# Nanobody design against a bacterial membrane fusogenic protein

The nanobody covers a short loop and the helical surface beside it, where small hydrophobic side chains lie among charged ones. The target is a bacterial protein annotated with membrane fusogenic activity, possibly a single domain of it.

Target sequence: MASVAEFIELRESIEALAGQITLSVKNKAVQDSKDRLEEANRKLETLKSMVASDVQVIVADRLSRQLTGLSAKVETMAAKKPARKTAAKKKEPGATG

Starting nanobody: QVQLQESGGGLVQAGGSLRLSCAASGSVSSSDYMGWYRQAPGKQREFVAISSGGFTLEAGSVKGRFTISRDNAKNTVYLQMNSLEPEDTAVYYCNVIIDDEAYWGQGTQVTVSA

Folding the sequences together gives this model.
């Protein structure tokens, strides 16, 4: 059985990743955003397996919704950023956020 | 104010199934939490399962054997318990969370005999 301390540590780690994803999205760093989101989702699944109280249920739901929202932002950002592998002529880089 | 009434408990042999129901009177929205905890004699109350809108969570100890479902039109949550083991013997409590406030039923006894 996981302890309350382990639950809190994992919650804090996921919250830190969510902040890092937010910054990475603002900086238009598509791959960094995707990598951090994947890690955050793996940690969220571990956190869900530890839930043992109503407080922990509410935390798990809130983090799940937060990561779903970040996932949508990462997908939108990634869809706007053009691939750099097209030959030549392109003009734009850069997706807008 | 919400009042909760559990039903469906009883005595069953190991390997059997039971379905618990909890009907809520009062205003419960589909985005509020409805679920189940259980408490065996001499043990702490243990989370079993909860459902809210698009979020569903079942404790690892019952995953694959217990399924939570909900009929929002009747304000009722169900717990389908399959492959019951003697270790599932407990009083099962309905749990509703509205605006971060918890409401609890009086409990229904489930006893699983070997």
């Amino acid at each position: 059985m996981a302890s309350v301390a382990e639950f809190i540590e994992l919650r804090e780690s996921i919250e830190a990743l969510a902040g890092q994803i937010t910054l990475s999205v603002k900086n238009k760093a598509v791959q960094d955003s995707k990598d951090r989101l994947e890690e955050a989702n793996r940690k969220l699944e571990t956190l869900k397996s530890m839930v043992a109280s109503d407080v922990q249920v509410i935390v798990a739901d809130r983090l799940s919704r937060q990561l779903t929202g970040l996932s949508a932002k990462v997908e939108t950002m990634a869809a706007k950023k053009p691939a750099r592998k097209t030959a030549a002529k392109k003009k734009e880089p850069g997706a807008t956020g | 104010q919400v009042q909760l009434q559990e039903s469906g408990g009883g005595l069953v042999q190991a390997g059997g199934s039971l379905r618990l129901s909890c009907a809520a009177s009062g205003s419960v929205s589909s985005s509020d939490y409805m679920g189940w905890y259980r408490q065996a004699p001499g043990k702490q109350r243990e989370f079993v399962a909860i459902s809210s809108g698009g979020f569903t969570l079942e404790a690892g100890s019952v995953k694959g054997r217990f399924t939570i479902s909900r009929d929002n039109a009747k304000n009722t949550v169900y717990l389908q318990m399959n492959s019951l083991e003697p270790e599932d013997t407990a009083v099962y409590y309905c749990n509703v969370i509205i605006d971060d406030e918890a409401y609890w039923g009086q409990g229904t006894q489930v006893t699983v005999s070997a």

Binding was never measured, and all structures and outcomes here are computed predictions. Numbering is sequential along each chain and follows no antibody scheme.

At the start, binder residues Tyr33, Phe47 and Ile50 surround target Val57, while the binder's Tyr37 and Asn95 hydrogen-bond to target Asp54. Each candidate adds mutations to the incumbent, the best nanobody so far, and is compared with it.

## 1. F55M and N95G

With F55M and N95G, computed binding goes down sharply. In the incumbent, Phe55 in CDR2 rests against target Ala60 and Asp61, and Asn95 in CDR3 hydrogen-bonds to target Asp54. Methionine replaces a flat ring with a flexible chain, and glycine removes the bonding amide. Either could be why the model cannot place this candidate reliably.

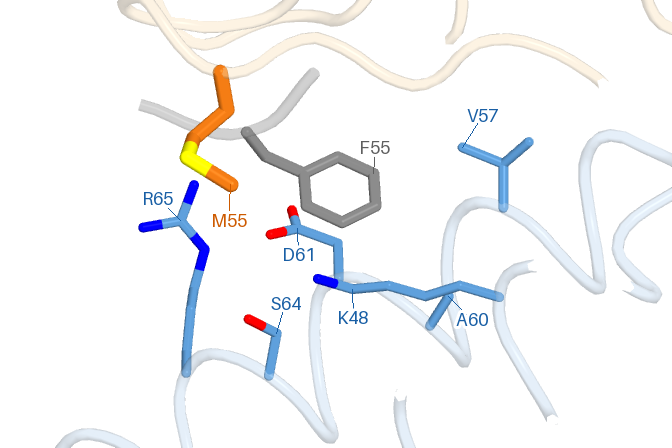
F55M overlaid on the incumbent's pose near target Ala60 and Asp61, with the old side chain gray, the new one orange and target residues blue. Here and below, any dashes link polar atoms that lie close in one sampled model; the description keeps to bonds found in a majority of the models.

## 2. I50A and L57I

The CDR2 mutations I50A and L57I leave computed binding about level, so the incumbent stays. Ala50 still meets target Val57, and Ile57 reaches it too while keeping leucine's contacts with target Lys48 and Val51. Among other shifts, target Asp61 trades its hydrogen bond with binder Tyr33 for one with binder Ser52. Gains and losses appear to cancel.

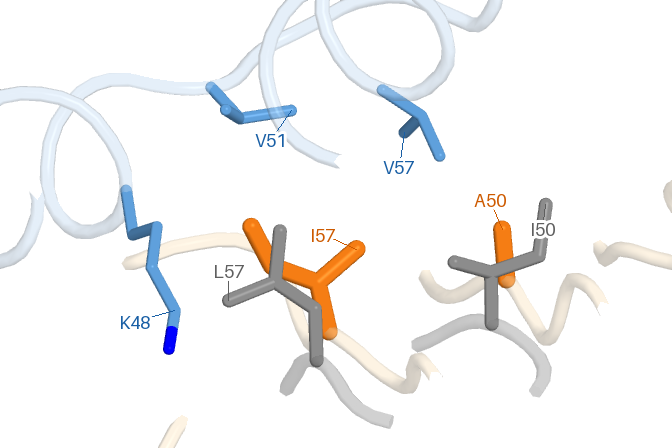
L57I and I50A with target Lys48, Val51 and Val57.

## 3. I50R and I97V

By the model, I50R with I97V is far less likely to bind. The two isoleucines normally touch target Val57 and Asp54, respectively, and no dependable pose emerges without them. Arginine plausibly does harm by bringing a long, charged group against valine, though the shorter side chain at CDR3 position 97 may contribute.

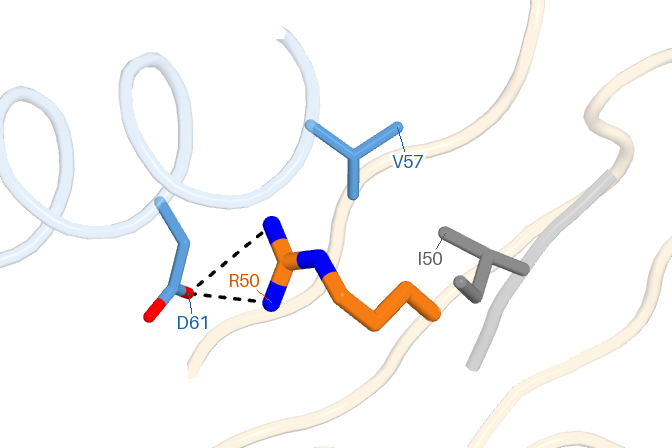
I50R with target Val57 and Asp61.

## 4. Y33H, I97R and D100I

Computed binding goes down with Y33H, I97R and D100I. Tyr33 in CDR1 lies across target Val57, Ile58 and Asp61 and hydrogen-bonds to the last, a reach histidine may lack. Arginine puts a positive charge near target Asp54, and isoleucine removes an acid that grazes target Ile58 and Arg62. The resulting pose is uncertain, and the effects cannot be separated.

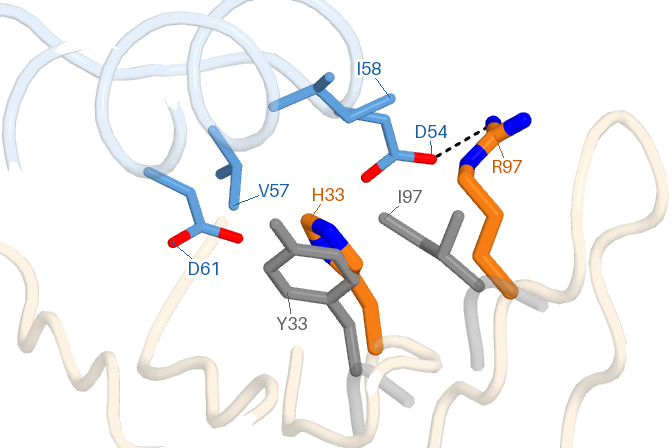
Y33H and I97R with target Asp54, Val57, Ile58 and Asp61.

## 5. L57Y, N95F and A102I

L57Y, N95F and A102I make binding much less likely in the model. All add bulk: at binder position 57 against target Lys48 and Val51, and at CDR3 positions 95 and 102 beside target Asp54. Crowding, or leaving that carboxylate among nonpolar groups, could explain why the candidate finds no settled position.

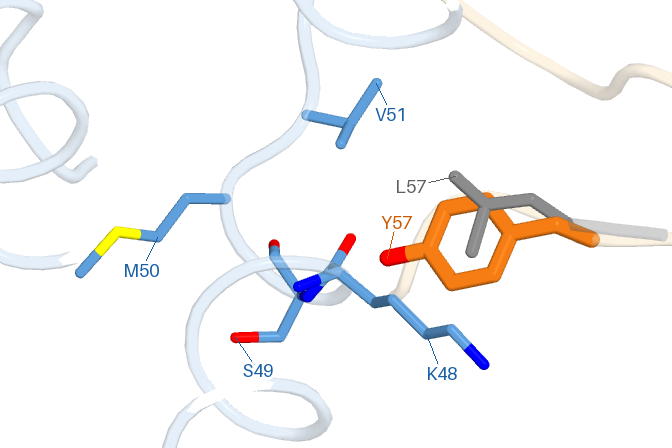
L57Y overlaid on the incumbent's pose, with target Lys48 through Val51.

## 6. Y33L, F55G and L57T

A large fall in computed binding follows Y33L, F55G and L57T. The binder gives up both rings that meet target Asp61, and its leucine against target Lys48 and Val51 becomes smaller and more polar. The complex is no longer predicted with confidence, perhaps because so much packing surface disappears.

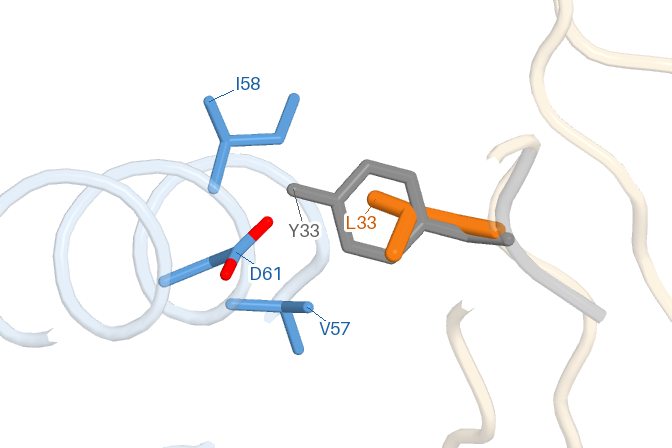
Y33L overlaid on the incumbent's pose, with target Val57, Ile58 and Asp61.

## 7. Y33R, I97V and D100V

The candidate carrying Y33R, I97V and D100V is far less likely to bind, by the model. Arginine could in principle pair with target Asp61, but may cover target Val57 and Ile58 poorly compared with tyrosine. The valines shorten the side chain on target Asp54 and remove a charge near target Arg62. No reliable pose is available to test these ideas.

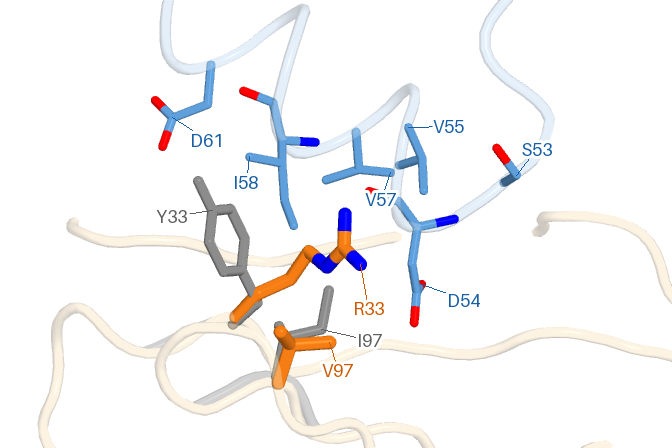
Y33R and I97V overlaid on the incumbent's pose, near target Asp54, Val57, Ile58 and Asp61.

## 8. V28I and T56I

With V28I and T56I, computed binding goes up, and this candidate becomes the incumbent. Neither position 28 in CDR1 nor position 56 in CDR2 touches the target consistently, before or after, so the contacts do not explain the gain. An indirect effect on loop shape is possible.

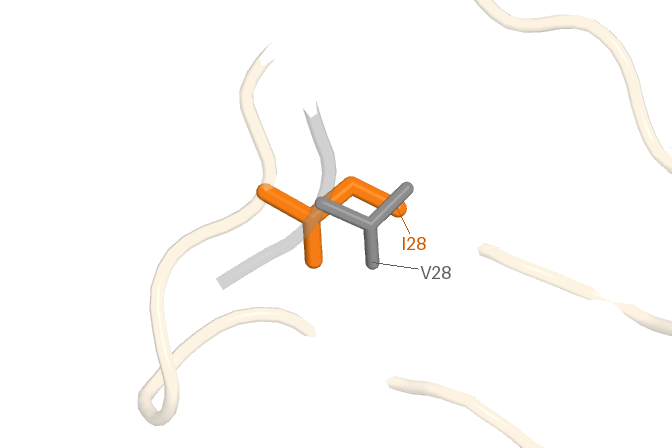
V28I, with no target residue close enough to draw.

## 9. Y33L and G53A

Y33L and G53A lower computed binding. Leu33 still touches target Asp61 but loses tyrosine's hydrogen bond and its contacts with target Val57 and Ile58. In CDR2, Ala53 only brushes target Arg65. New contacts form with target Lys48 and Ile58, yet target Asp54 loses hydrogen bonds from binder Tyr37 and Asn95, suggesting that the disturbance spreads across the interface.

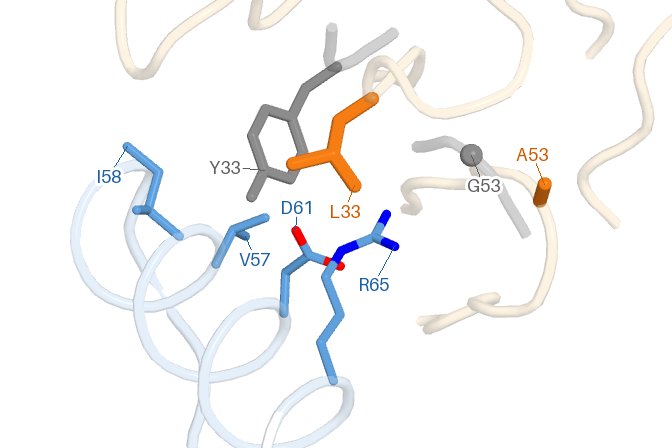
Y33L and G53A with target Val57, Ile58, Asp61 and Arg65.

## 10. L57K, N95K and D100N

The model makes L57K, N95K and D100N much less likely to bind. Lysine at 57 replaces a hydrophobic contact and may repel target Lys48. Lysine at 95 complements target Asp54 in charge but may be too long for asparagine's place, while position 100 has only a glancing contact with target Ile58 to lose. The candidate's placement is unresolved.

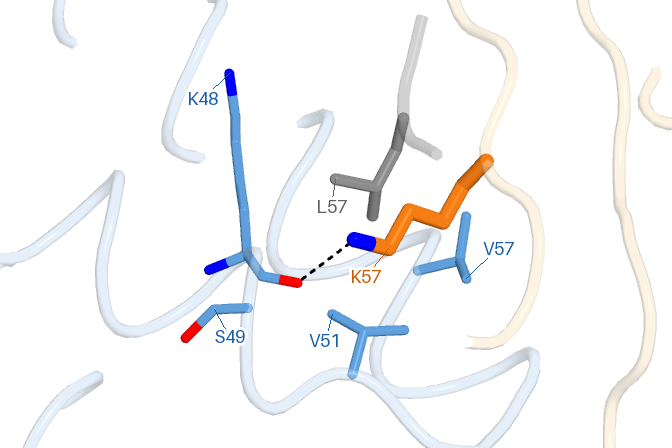
L57K with target Lys48, Ser49, Val51 and Val57.

## 11. Y33N, F55N and I97W

Computed binding drops steeply with Y33N, F55N and I97W. Small amides replace the rings that together cover the target helix from Val57 to Ser64, and a bulky indole replaces the isoleucine against target Asp54. Lost packing and crowding are both plausible reasons that no convincing complex forms.

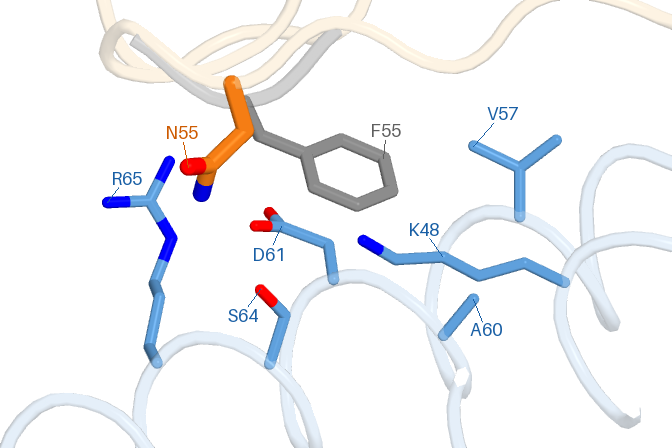
F55N overlaid on the incumbent's pose, near target Ala60, Asp61 and Ser64.

## 12. G53I, I98K and D100E

The candidate carrying G53I, I98K and D100E is more likely to bind, by the model, and all three mutations carry forward. Where glycine has no steady contact, Ile53 forms a backbone hydrogen bond to target Arg65, perhaps because it restricts the loop. In CDR3, position 98 still makes no lasting contact, and Glu100 grazes target Ile58 as aspartate does. The new bond is suggestive, but no mutation is tested alone.

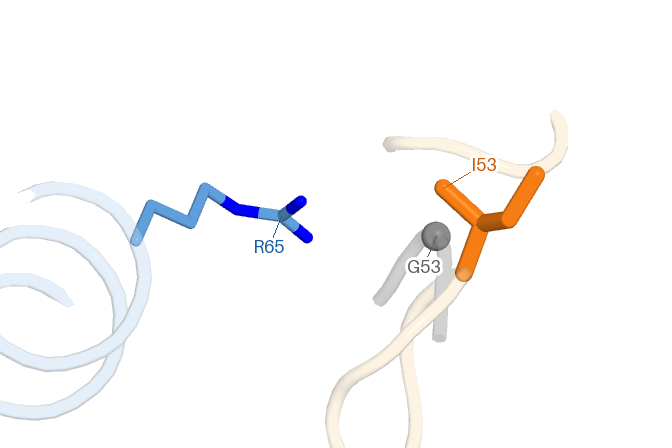
G53I with target Arg65.

## 13. Y33A and N95Y

Y33A and N95Y send computed binding far down. Alanine removes the ring over target Val57 and Ile58, along with the hydrogen bond to target Asp61. Tyrosine at 95 can donate a hydrogen bond, but is probably too large to meet target Asp54 as asparagine does. The model offers no trustworthy pose.

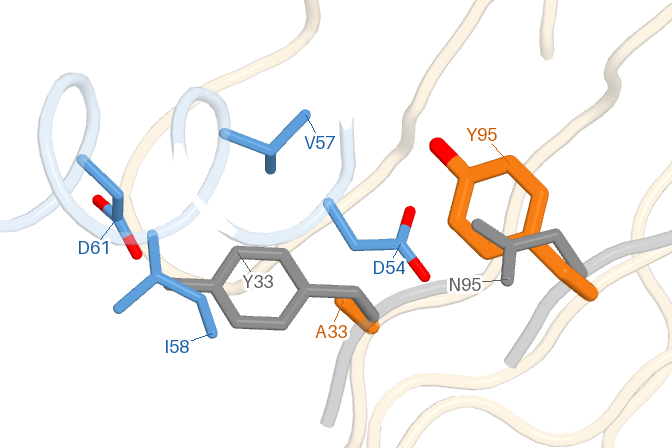
Y33A and N95Y overlaid on the incumbent's pose, with target Asp54, Val57, Ile58 and Asp61.

## 14. I53P and N95A

After I53P and N95A, the nanobody is predicted to be much less likely to bind. Pro53 keeps the backbone bond to target Arg65, but Ala95 loses hold of target Asp54. Framework Tyr37 also loses a hydrogen bond to that aspartate and its contact with target Ser53. This points to the polar network as the cause, although proline may also strain CDR2.

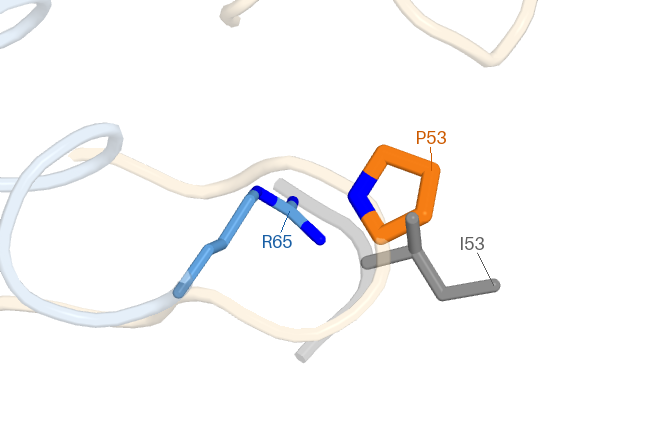
I53P with target Arg65.

## 15. Y33N and I97W

Pairing Y33N with I97W cuts computed binding heavily. As in candidate 11, the ring over target Val57, Ile58 and Asp61 is gone, tryptophan may crowd target Asp54, and the pose is uncertain. Binder Phe55 is present this time, so keeping that ring is not enough to rescue the pair.

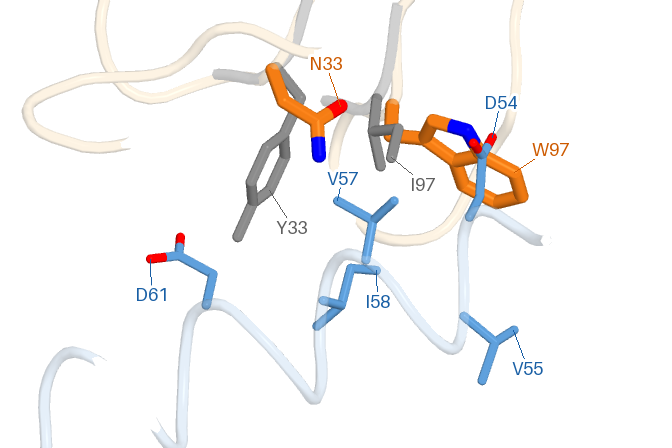
Y33N and I97W overlaid on the incumbent's pose, near target Asp54, Val57, Ile58 and Asp61.

## 16. F55R and L57A

With F55R and L57A, modelled binding becomes far less likely. Phe55 normally lies on target Ala60, Asp61 and Ser64, and arginine may fit poorly there, close to the target's basic Lys48 and Arg65. Alanine probably cannot span target Lys48 and Val51 as leucine does. The model settles on no clear arrangement.

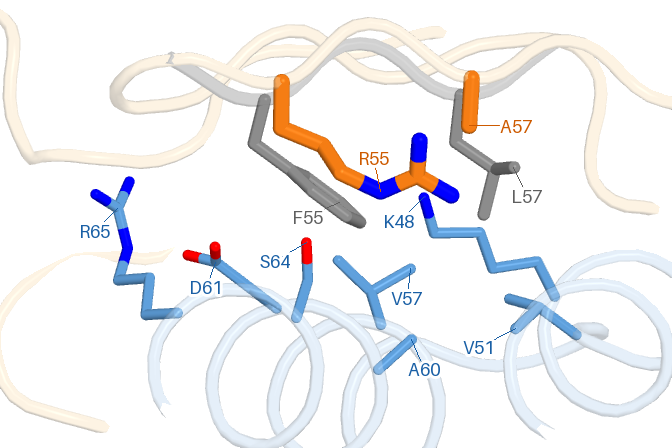
F55R and L57A overlaid on the incumbent's pose, near target Lys48, Val51, Ala60, Asp61 and Ser64.

## 17. E58Y and A102S

E58Y and A102S raise computed binding, and both join the incumbent. Ala102 only skims target Asp54, whereas serine's small hydroxyl hydrogen-bonds to it. Binder Ile97 gains contact with target Val57, while Phe55 loses target Ser64. The added bond is a likely contributor, but CDR2 position 58, without steady contact in either form, may help indirectly.

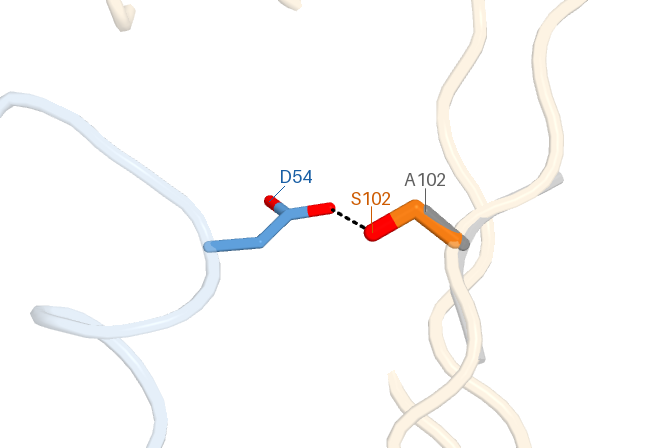
A102S with target Asp54.

## 18. I50F, S52K and L57I

Computed binding goes down greatly with I50F, S52K and L57I. Phenylalanine may overfill isoleucine's space against target Val57, and lysine brings a positive charge where serine lightly touches target Arg65. No firm pose results. L57I is tolerated alongside I50A in candidate 2, which makes the other two mutations likelier causes.

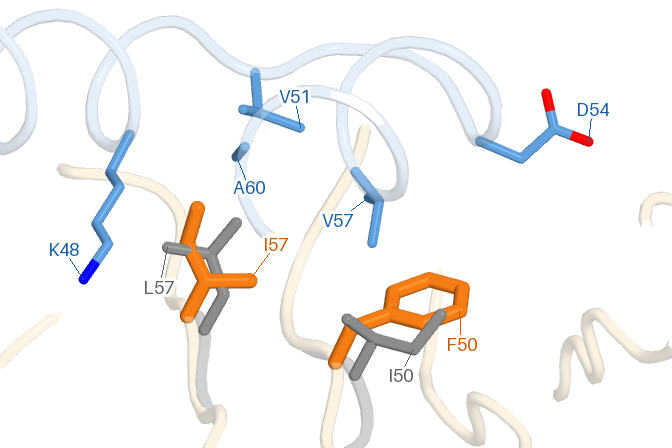
L57I and I50F with target Lys48, Val51, Asp54, Val57 and Ala60.

## The final design and what the target wants

The best design is candidate 17, which carries V28I, G53I, T56I, E58Y, I98K, D100E and A102S. By the model, it is far more likely to bind than the starting nanobody, and its interface is predicted with confidence.

Final nanobody: QVQLQESGGGLVQAGGSLRLSCAASGSISSSDYMGWYRQAPGKQREFVAISSIGFILYAGSVKGRFTISRDNAKNTVYLQMNSLEPEDTAVYYCNVIKDEESYWGQGTQVTVSA

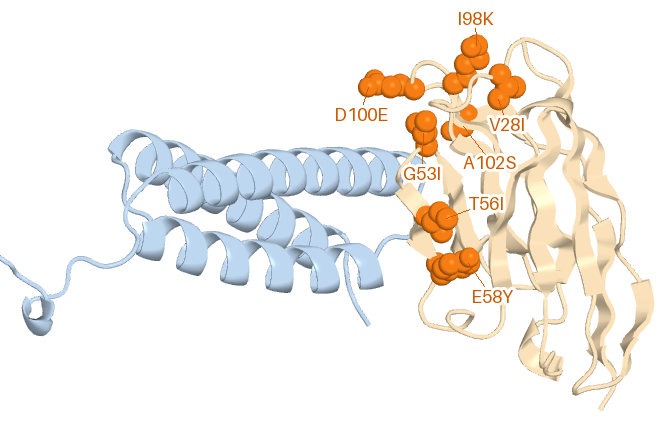
The whole final complex, with the target pale blue, the binder pale orange and side chains that differ from the start as orange spheres.

The predictions favor neutral hydrogen-bond donors around target Asp54, supplied by binder Tyr37, Asn95 and Ser102. Beside them, they favor hydrophobic cover: binder Phe47, Ile50 and Ile97 on target Val57, and an aliphatic residue at binder position 57 against target Lys48 and Val51.

Along the helix, the model prefers aromatic rings, with binder Tyr33 bonding to target Asp61 and Phe55 lying over target Ala60. At the edge, the backbone of binder Ile53 bonds to target Arg65, and in the final complex binder Glu100 rests on target Ile58 and forms a salt bridge with target Arg62.

The predictions disfavor replacing binder Tyr33, Phe55, Asn95 or Ile97, and placing large rings or positive charges at binder positions 50 and 57. Even basic residues beside the target's aspartates appear only in candidates that fare worse. Because every candidate combines mutations, these preferences are inferred from patterns across candidates.